The target is an HTH arsR-type domain-containing protein.

Target sequence: MVQFVHPARQDITLAGVLAALADPARLMIVKSLIGQKDCMSCTAAAPCPDMAKSTLSNHFRVLREAGLIHTTKQGVEHRNAVRVADINARFPGLLKTILKHADE

Starting antibody Fv, with each chain numbered sequentially: VH: QVQLVQSGAEVKKPGASVKVSCKAFGYNLEDDYVHWVRQAPGQGLEWVGWILPFLEATNYAQKFQGRVTMTRDTSISTAYMELSRLRSDDTAVYYCARINSHTYGLGIWGQGTMVTVSS VL: DIQMTQSPSSVSASVGDRVTIACRASESVRSYLNWYQQRPGKAPQLLIYAASSLASGVPSRFSGSGSGTDFTLTINSLQPEDFATYYCQQRSNGRITFGGGTKLEIK

The predicted pose of the binder on its target:
């Protein structure tokens, strides 16, 4: 069973968050998860339908290690959720501002 | 310590509107989805919709689309659900509930607000 | 929207019995299936999430199983406090549907 490692709230850095969100694909993945869309295989959340599974898996790893998402294994599926409370506690207003402009 | 406290019971006539409030204590309202669920007397649970307060993003059940509006006032840690053009079959207890993004379960519920629609 | 069908609609049982409640979805909800307990006059309480995970403080006599479209809630060795109504609930594409409920009554 693969156990995912997530940074504690206090270990989430601004530079890490900004670097993770600088990629347009990762920004769209976060926006998709905020809408509570079910991205179990991560293919449905992909910015394009042809994105390789390994590339998509790496995007989720980058987001997870930056502290933006929490991943748990549920049976054969992975559940991903944005760590809204943690990001808001560390950087008030940041996530809201970024997501309001995510389509630009 | 975490709790949701709702406004009191309401009696309305058909065609009116009702606005139910849900005040959050012990956490930041901005951080989690607030769901609204209703239950007619003797009936099951029916999902109305949710709001994500920090974005004012909403999602409404199809049945309520066009009649329900969910809002919030972060300065007083309060979420609102307004239902318009009330009918007798809108008579129900209306609950607010907090979802956690890790479990996707409704773990904290308000006490419920009875809304009675009668002529 | 996904339809959730619970069976039975009611069940009579005695303290100490084992009870199984079924929930069927009209299309796959994967593992996104929760169970709630509602005692008379009270708000519902989360019992099981992600099909099989116990919510905090829930006794081990409760268990959930299933995936896709077919799910069960099992209560081993019923206690007096377990006489309540039980609801399954799915979440898909940010939308929620509840089952019709199963009322568990003392025999």
């Amino acid at each position: 069973m693969v156990q995912f490692v997530h940074p504690a709230r206090q270990d989430i850095t601004l530079a890490g968050v900004l670097a993770a969100l600088a990629d347009p694909a990762r920004l769209m993945i976060v926006k998709s998860l905020i809408g509570q869309k079910d991205c179990m295989s991560c293919t449905a959340a992909a910015p394009c339908p042809d994105m390789a599974k390994s590339t998509l898996s790496n995007h989720f790893r980058v987001l997870r290690e930056a502290g933006l998402i929490h991943t748990t294994k549920q049976g054969v599926e992975h559940r991903n959720a944005v760590r809204v409370a943690d990001i808001n506690a560390r950087f008030p207003g940041l996530l809201k501002t970024i997501l309001k402009h995510a389509d630009e | 310590q975490v709790q949701l406290v709702q406004s009191g019971a309401e009696v309305k006539k058909p065609g009116a509107s009702v606005k139910v409030s849900c005040k959050a204590f012990g956490y930041n309202l901005e951080d989690d989805y607030v769901h609204w669920v209703r239950q007619a007397p003797g009936q099951g649970l029916e999902w109305v919709g949710w709001i994500l307060p920090f974005l004012e993003a909403t999602n409404y059940a199809q049945k309520f689309q066009g009649r329900v509006t969910m809002t919030r006032d972060t300065s007083i840690s309060t979420a609102y659900m307004e239902l318009s053009r009330l009918r007798s079959d809108d008579t129900a207890v209306y609950y607010c509930a907090r979802i956690n993004s890790h479990t996707y379960g409704l773990g904290i519920w308000g006490q419920g607000t009875m809304v009675t629609v009668s002529s | 929207d996904i339809q959730m069908t619970q069976s039975p609609s009611s069940v009579s049982a005695s303290v100490g019995d084992r009870v199984t409640i079924a929930c069927r979805a009209s299309e796959s909800v994967r593992s996104y299936l929760n169970w709630y307990q509602q005692r008379p006059g009270k708000a519902p309480q989360l019992l099981i999430y992600a099909a099989s995970s116990l919510a905090s403080g829930v006794p081990s006599r409760f268990s959930g199983s299933g995936s896709g479209t077919d799910f069960t809630l099992t209560i081993n060795s019923l206690q007096p406090e377990d006489f309540a109504t039980y609801y399954c609930q799915q979440r898909s594409n940010g939308r929620i549907t509840f089952g019709g409920g199963t009322k568990l009554e003392i025999k």

All structures and binding effects described here come from prediction rather than measurement.

## Step 1: Light-chain G94Q

Light-chain Gly94, in CDR-L3, forms a backbone-to-backbone hydrogen bond with target Gln36. With glutamine in its place, the design ranks lower than the start. No reliable binding geometry emerges, so the contacts cannot explain the drop.

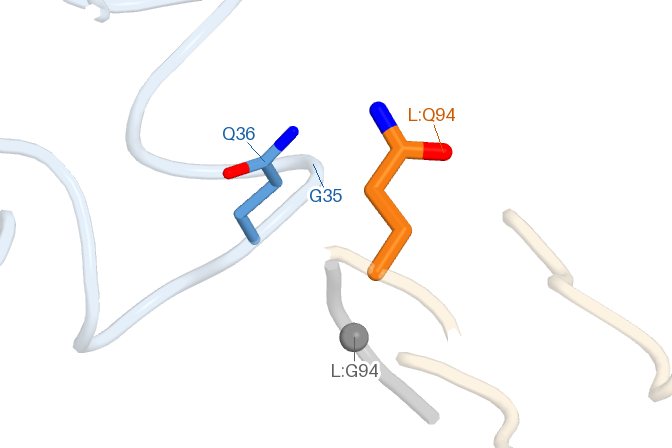
Light-chain G94Q near target Gly35 and Gln36, with the old residue in gray, the new in orange and target residues in blue. Throughout, dashed lines are the polar contacts of just the one model drawn; the text follows the consensus of the predictions, so the two can differ.

## Step 2: Light-chain G94S

The smaller serine now replaces the same glycine beside target Gln36. This variant also ranks lower, and the start remains the best design so far. Its placement is again uncertain, though glycine's backbone flexibility may help the starting loop meet the target.

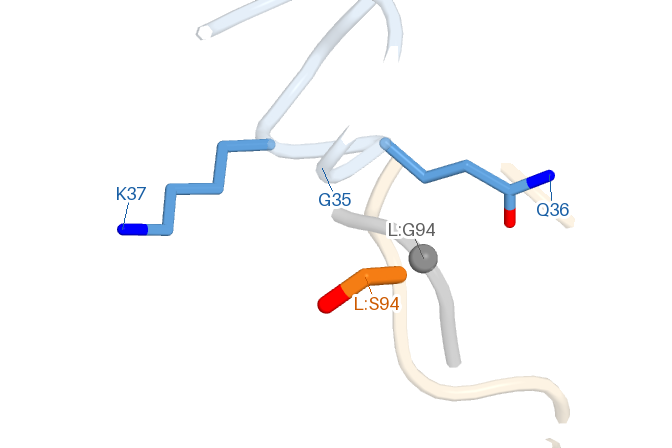
Light-chain G94S near target Gly35, Gln36 and Lys37.

## Step 3: Heavy-chain Y104W

In CDR-H3, heavy-chain Tyr104 hydrogen-bonds to the backbone of target Asn80 and rests against Ala81. Tryptophan here ranks higher and is carried forward.

The indole keeps the Ala81 contact without the hydrogen bond. Elsewhere, heavy-chain Trp50 meets target Gly35, while heavy-chain Leu55 loses target Lys100. Covering this strand with a broad ring probably matters more than bonding to it through a hydroxyl.

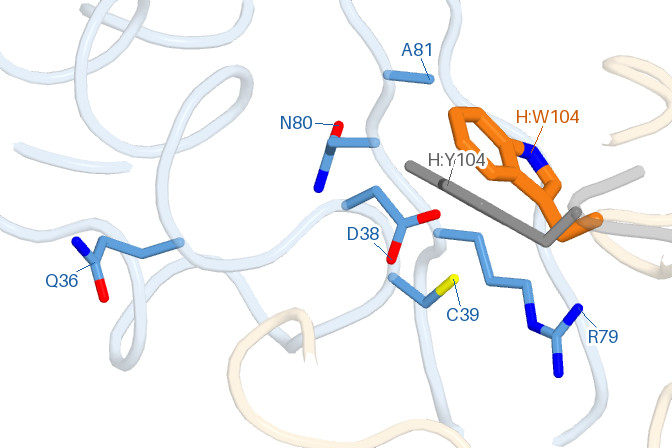
Heavy-chain Y104W near target Gln36, Arg79, Asn80 and Ala81.

## Step 4: Light-chain Y32R/G94D

Arginine replaces light-chain Tyr32, which lies against target Arg79 from CDR-L1, and aspartate replaces light-chain Gly94, the backbone partner of target Gln36. The ranking barely moves, and neither replacement is kept.

Arg32 forms salt bridges with target Asp38 and Glu77 but sits close to the positive Arg79. Asp94 trades the Gln36 bond for contact with target Lys37. Gains and losses may cancel.

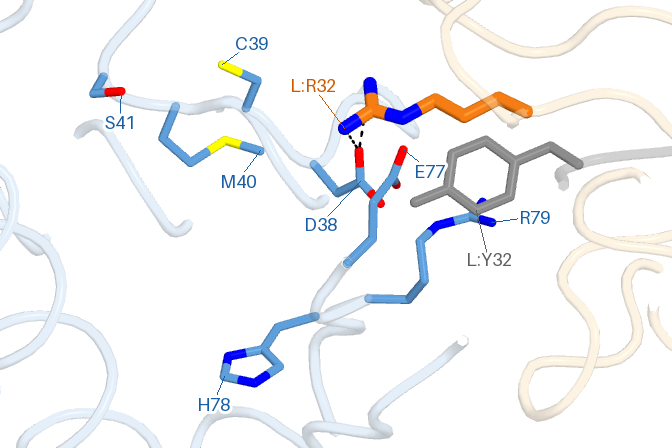
Light-chain Y32R near target Asp38, Glu77 and Arg79.

## Step 5: Heavy-chain F54D/light-chain R30T

Heavy-chain Phe54, in CDR-H2, nestles against target Val84, Leu95 and Lys96, while light-chain Arg30, in CDR-L1, touches target Glu77. Changed to aspartate and threonine respectively, they give a design that ranks far lower.

No dependable complex is predicted. A carboxylate facing a largely nonpolar helical patch is a plausible cause, but the two effects cannot be separated.

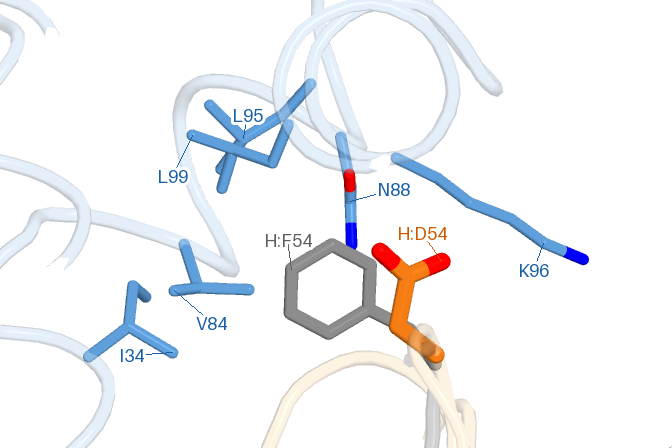
Heavy-chain F54D near target Val84, Leu95 and Lys96.

## Step 6: Heavy-chain L55Q

Neighboring heavy-chain Leu55 contacts target Lys96 and Leu99. With glutamine here, the design ranks far lower, so leucine stays. The antibody cannot be placed with confidence, but a polar amide likely suits the hydrocarbon surfaces of those target side chains poorly.

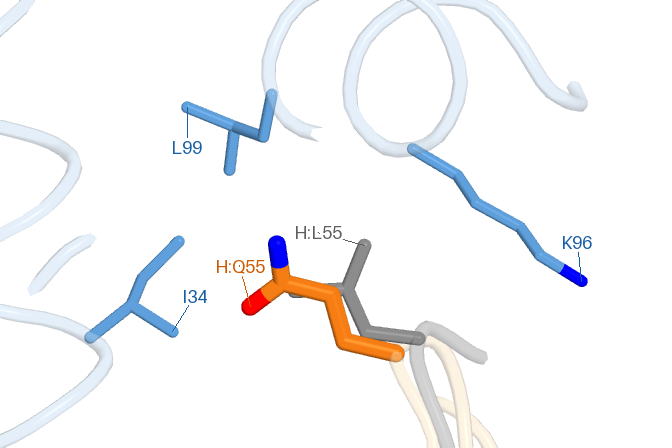
Heavy-chain L55Q near target Ile34, Lys96 and Leu99.

## Step 7: Light-chain R91N

Light-chain Arg91, in CDR-L3, bonds to target Gln36 and Asp38 at the start but has no lasting contact in the best design so far. The asparagine replacement ranks far higher and is retained.

Asn91 hydrogen-bonds through its backbone to target Arg79, which loses a bond to light-chain Ser31. That exchange hardly explains so large a gain. Removing a bulky, unpaired positive charge near Arg79 may be the main benefit.

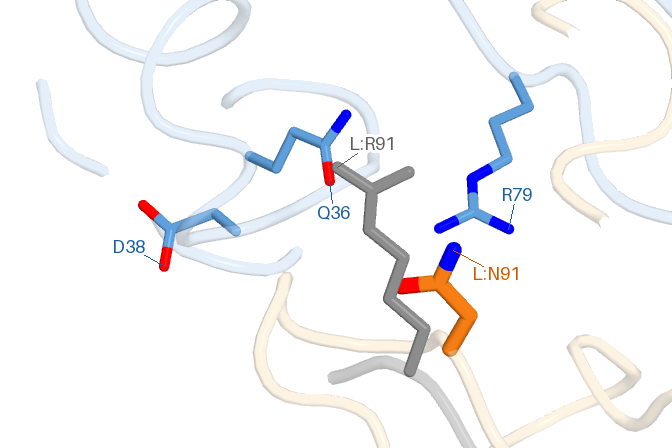
Light-chain R91N near target Gln36, Asp38 and Arg79.

## Step 8: Light-chain Y32R/I96Y

Light-chain Tyr32, now against target Glu77 and Arg79, becomes arginine. Light-chain Ile96, a CDR-L3 residue without a consistent target partner, becomes tyrosine. Together they rank higher, and both are carried forward.

Arg32 pairs with target Asp38 and Glu77, while Tyr96 touches and hydrogen-bonds to target Gln36. Heavy-chain Trp50 also reaches Gln36, and light-chain Asn91 adds a bond to target Arg79, although heavy-chain Asp31 loses its bond to target Asn88. This step alone cannot credit either replacement.

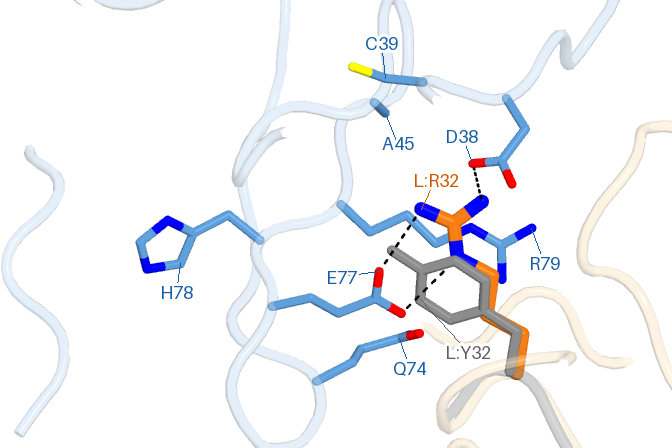
Light-chain Y32R near target Asp38, Gln74, Glu77 and Arg79.

## Step 9: Heavy-chain Y33T

From CDR-H1, heavy-chain Tyr33 hydrogen-bonds to the backbone of target Ile34 and leans on Gln36. Threonine at this position ranks far lower. It only grazes Gln36 and, despite having a hydroxyl, is apparently too short to reach the target backbone.

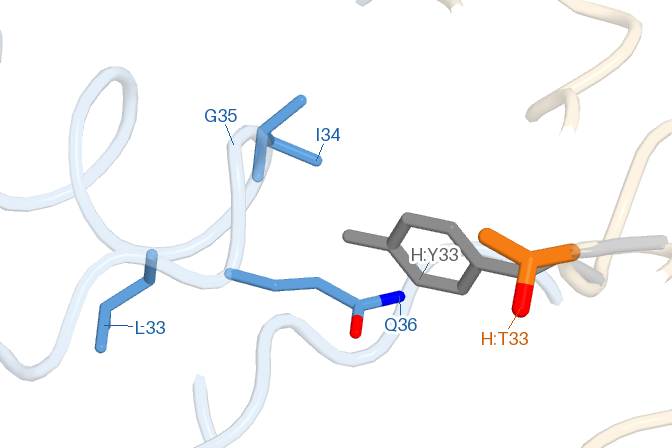
Heavy-chain Y33T near target Leu33, Ile34, Gly35 and Gln36.

## Step 10: Light-chain R32G

Glycine removes the light-chain Arg32 side chain, which bridges target Asp38 and Glu77 beside Arg79. The design ranks about the same, and arginine stays.

Gly32 makes no persistent contact, while light-chain Arg30 gains a bond to the backbone of target Ser41. The salt bridges seem to bring little net benefit, perhaps because of repulsion from Arg79. This points to light-chain Tyr96 as the likelier contributor in step 8.

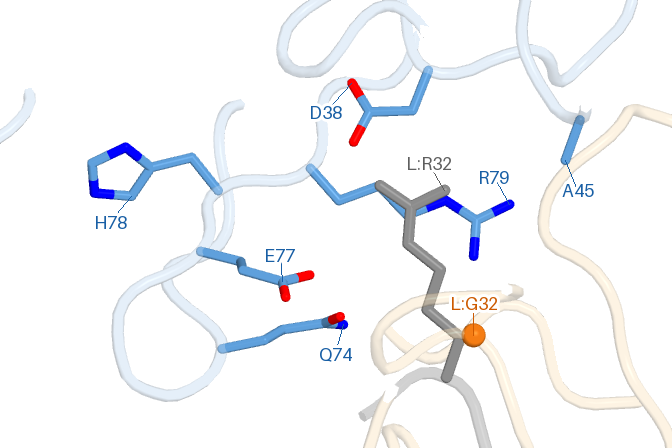
Light-chain R32G near target Asp38, Glu77 and Arg79.

## Step 11: Light-chain R32Y/N93D

The salt-bridging light-chain Arg32 reverts to tyrosine, and light-chain Asn93, which brushes target Gln36 from CDR-L3, becomes aspartate. The pair ranks roughly level with the best design so far and is set aside.

Tyr32 rests on target Arg79, and Asp93 only skims target Gln36, Lys37 and Ala45. Light-chain Arg30 gains target Ser41 as light-chain Gly94 loses its Gln36 bond. Both edited positions appear tolerant of these changes, unless the effects offset.

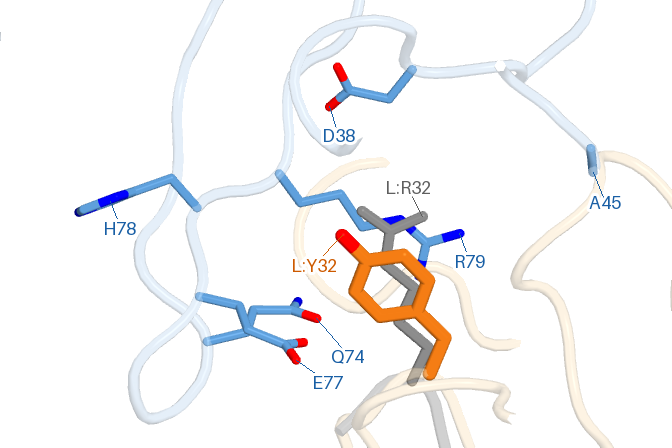
Light-chain R32Y near target Asp38, Glu77 and Arg79.

## Step 12: Light-chain R32E

Glutamate reverses the charge of light-chain Arg32 amid target Asp38, Glu77 and Arg79. The result ranks far lower.

Glu32 forms a salt bridge with Arg79 and touches target Met40, but lies near the negative Asp38. Light-chain Asn91 loses its backbone bond to Arg79, and heavy-chain His102 parts from target His70. Since glycine is tolerated, the penalty probably comes from adding the acid rather than losing the arginine.

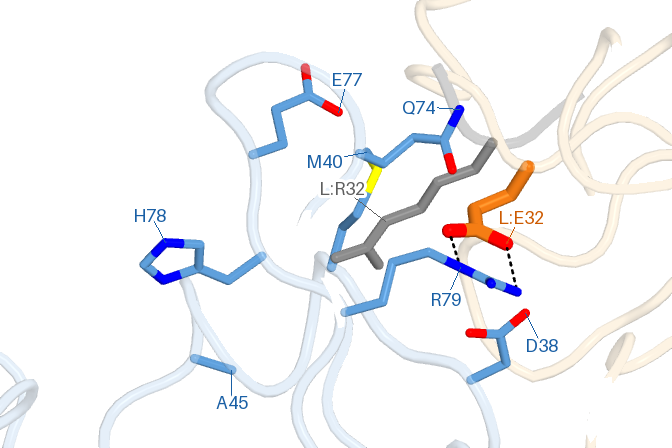
Light-chain R32E near target Asp38, Met40, Glu77 and Arg79.

## Step 13: Heavy-chain S101T

Heavy-chain Ser101, in CDR-H3, makes only glancing contact with target Ala81. Threonine ranks higher and joins the best design so far.

Thr101 sits against Ala81, and its backbone bonds to target His70, which gives up its hydrogen bond to heavy-chain His102. Heavy-chain Tyr33 also settles against target Ile34, and light-chain Arg30 against target Ser41. The added methyl group may fill a small gap and steady the loop.

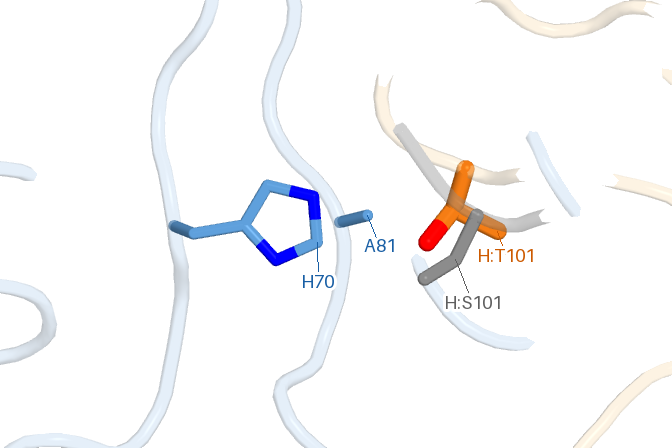
Heavy-chain S101T near target His70 and Ala81.

## Step 14: Heavy-chain W104S

Heavy-chain Trp104 now spans target Gln36, Arg79 and Ala81. When it shrinks to serine, the design ranks lower.

Ser104 hydrogen-bonds to Arg79, but heavy-chain Thr101 loses target His70 and Ala81, and heavy-chain His102 loses target Thr72. As in step 3, ring surface seems worth more than a hydroxyl, perhaps partly by supporting the rest of CDR-H3.

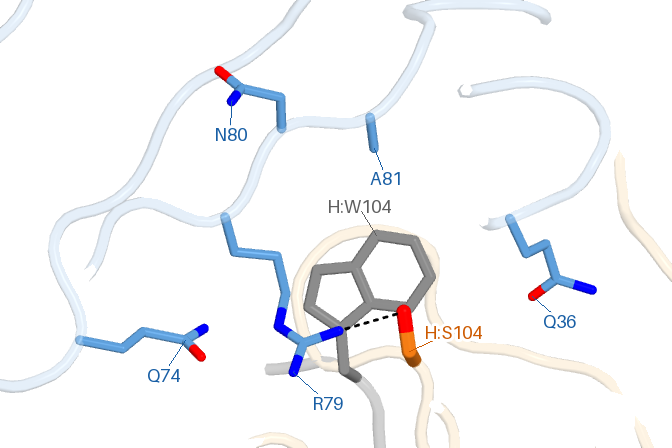
Heavy-chain W104S near target Gln36, Arg79 and Ala81.

## Step 15: Heavy-chain L55I

Heavy-chain Leu55, now touching target Ile34, Lys96 and Leu99, becomes its isomer isoleucine. The ranking is essentially unchanged, and leucine is kept. Ile55 retains only the Leu99 contact. Set beside the glutamine result, this suggests that nonpolar character matters more here than exact shape.

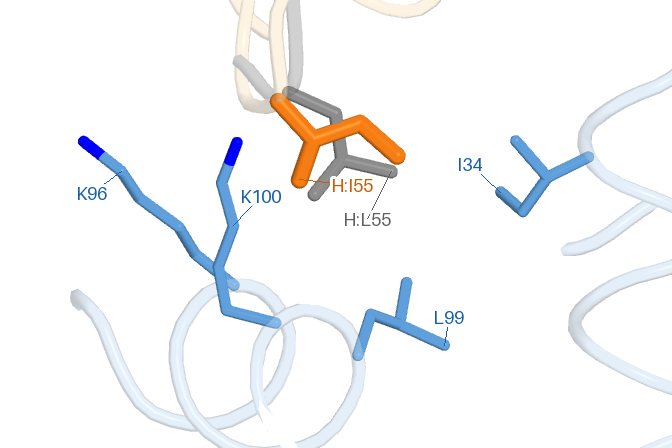
Heavy-chain L55I near target Ile34, Lys96 and Leu99.

## Step 16: Heavy-chain H102N/light-chain R32Q

Asparagine replaces heavy-chain His102, which lies on target His70 and Thr72, and glutamine replaces light-chain Arg32, the partner of target Asp38 and Glu77. This variant ranks about the same and is not adopted.

Asn102 hydrogen-bonds to target His70 and, through its backbone, Gln74, while Gln32 bonds to target Arg79. These contacts may compensate for losing the salt bridges and the bond from heavy-chain Thr101 to His70.

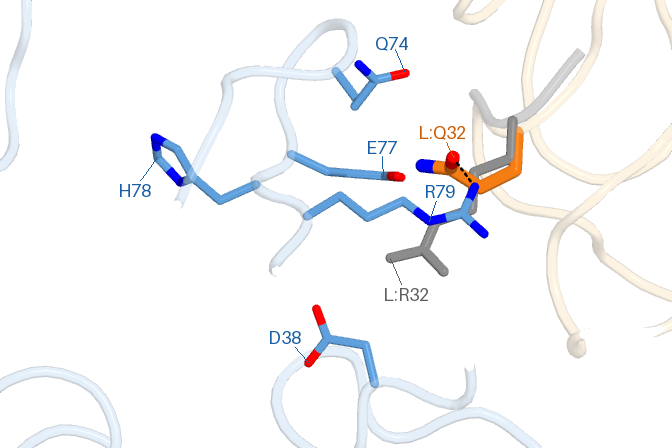
Light-chain R32Q near target Asp38, Gln74, Glu77 and Arg79.

## The resulting design

The best design overall combines heavy-chain S101T/Y104W with light-chain Y32R/R91N/I96Y and ranks far higher than the start in predicted binding.

Final sequence: VH: QVQLVQSGAEVKKPGASVKVSCKAFGYNLEDDYVHWVRQAPGQGLEWVGWILPFLEATNYAQKFQGRVTMTRDTSISTAYMELSRLRSDDTAVYYCARINTHTWGLGIWGQGTMVTVSS VL: DIQMTQSPSSVSASVGDRVTIACRASESVRSRLNWYQQRPGKAPQLLIYAASSLASGVPSRFSGSGSGTDFTLTINSLQPEDFATYYCQQNSNGRYTFGGGTKLEIK

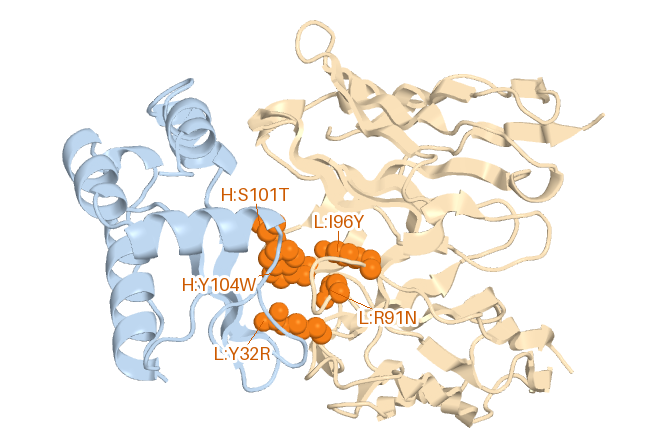
The whole final complex, with the target in pale blue, the antibody in pale orange and side chains that differ from the start as orange spheres.

Against the target's helical patch of Ile34, Val84, Leu95, Lys96 and Leu99, the predictions favor nonpolar side chains: leucine or isoleucine at heavy-chain 55 and, on less direct evidence, phenylalanine at 54. Around target Ile34 and Gln36, they favor long aromatic side chains that can hydrogen-bond, namely heavy-chain Tyr33 and probably light-chain Tyr96. Along the target strands bearing His70, Arg79 and Ala81, they prefer a broad ring at heavy-chain 104, threonine at heavy-chain 101 and a compact, neutral asparagine at light-chain 91.

Light-chain 32 accepts varied residues despite its charged surroundings, and glycine remains the safest choice at light-chain 94. The predictions disfavor polar replacements at the helical patch, short side chains at heavy-chain 33 or 104, arginine at light-chain 91, and a negative charge at light-chain 32 beside target Asp38.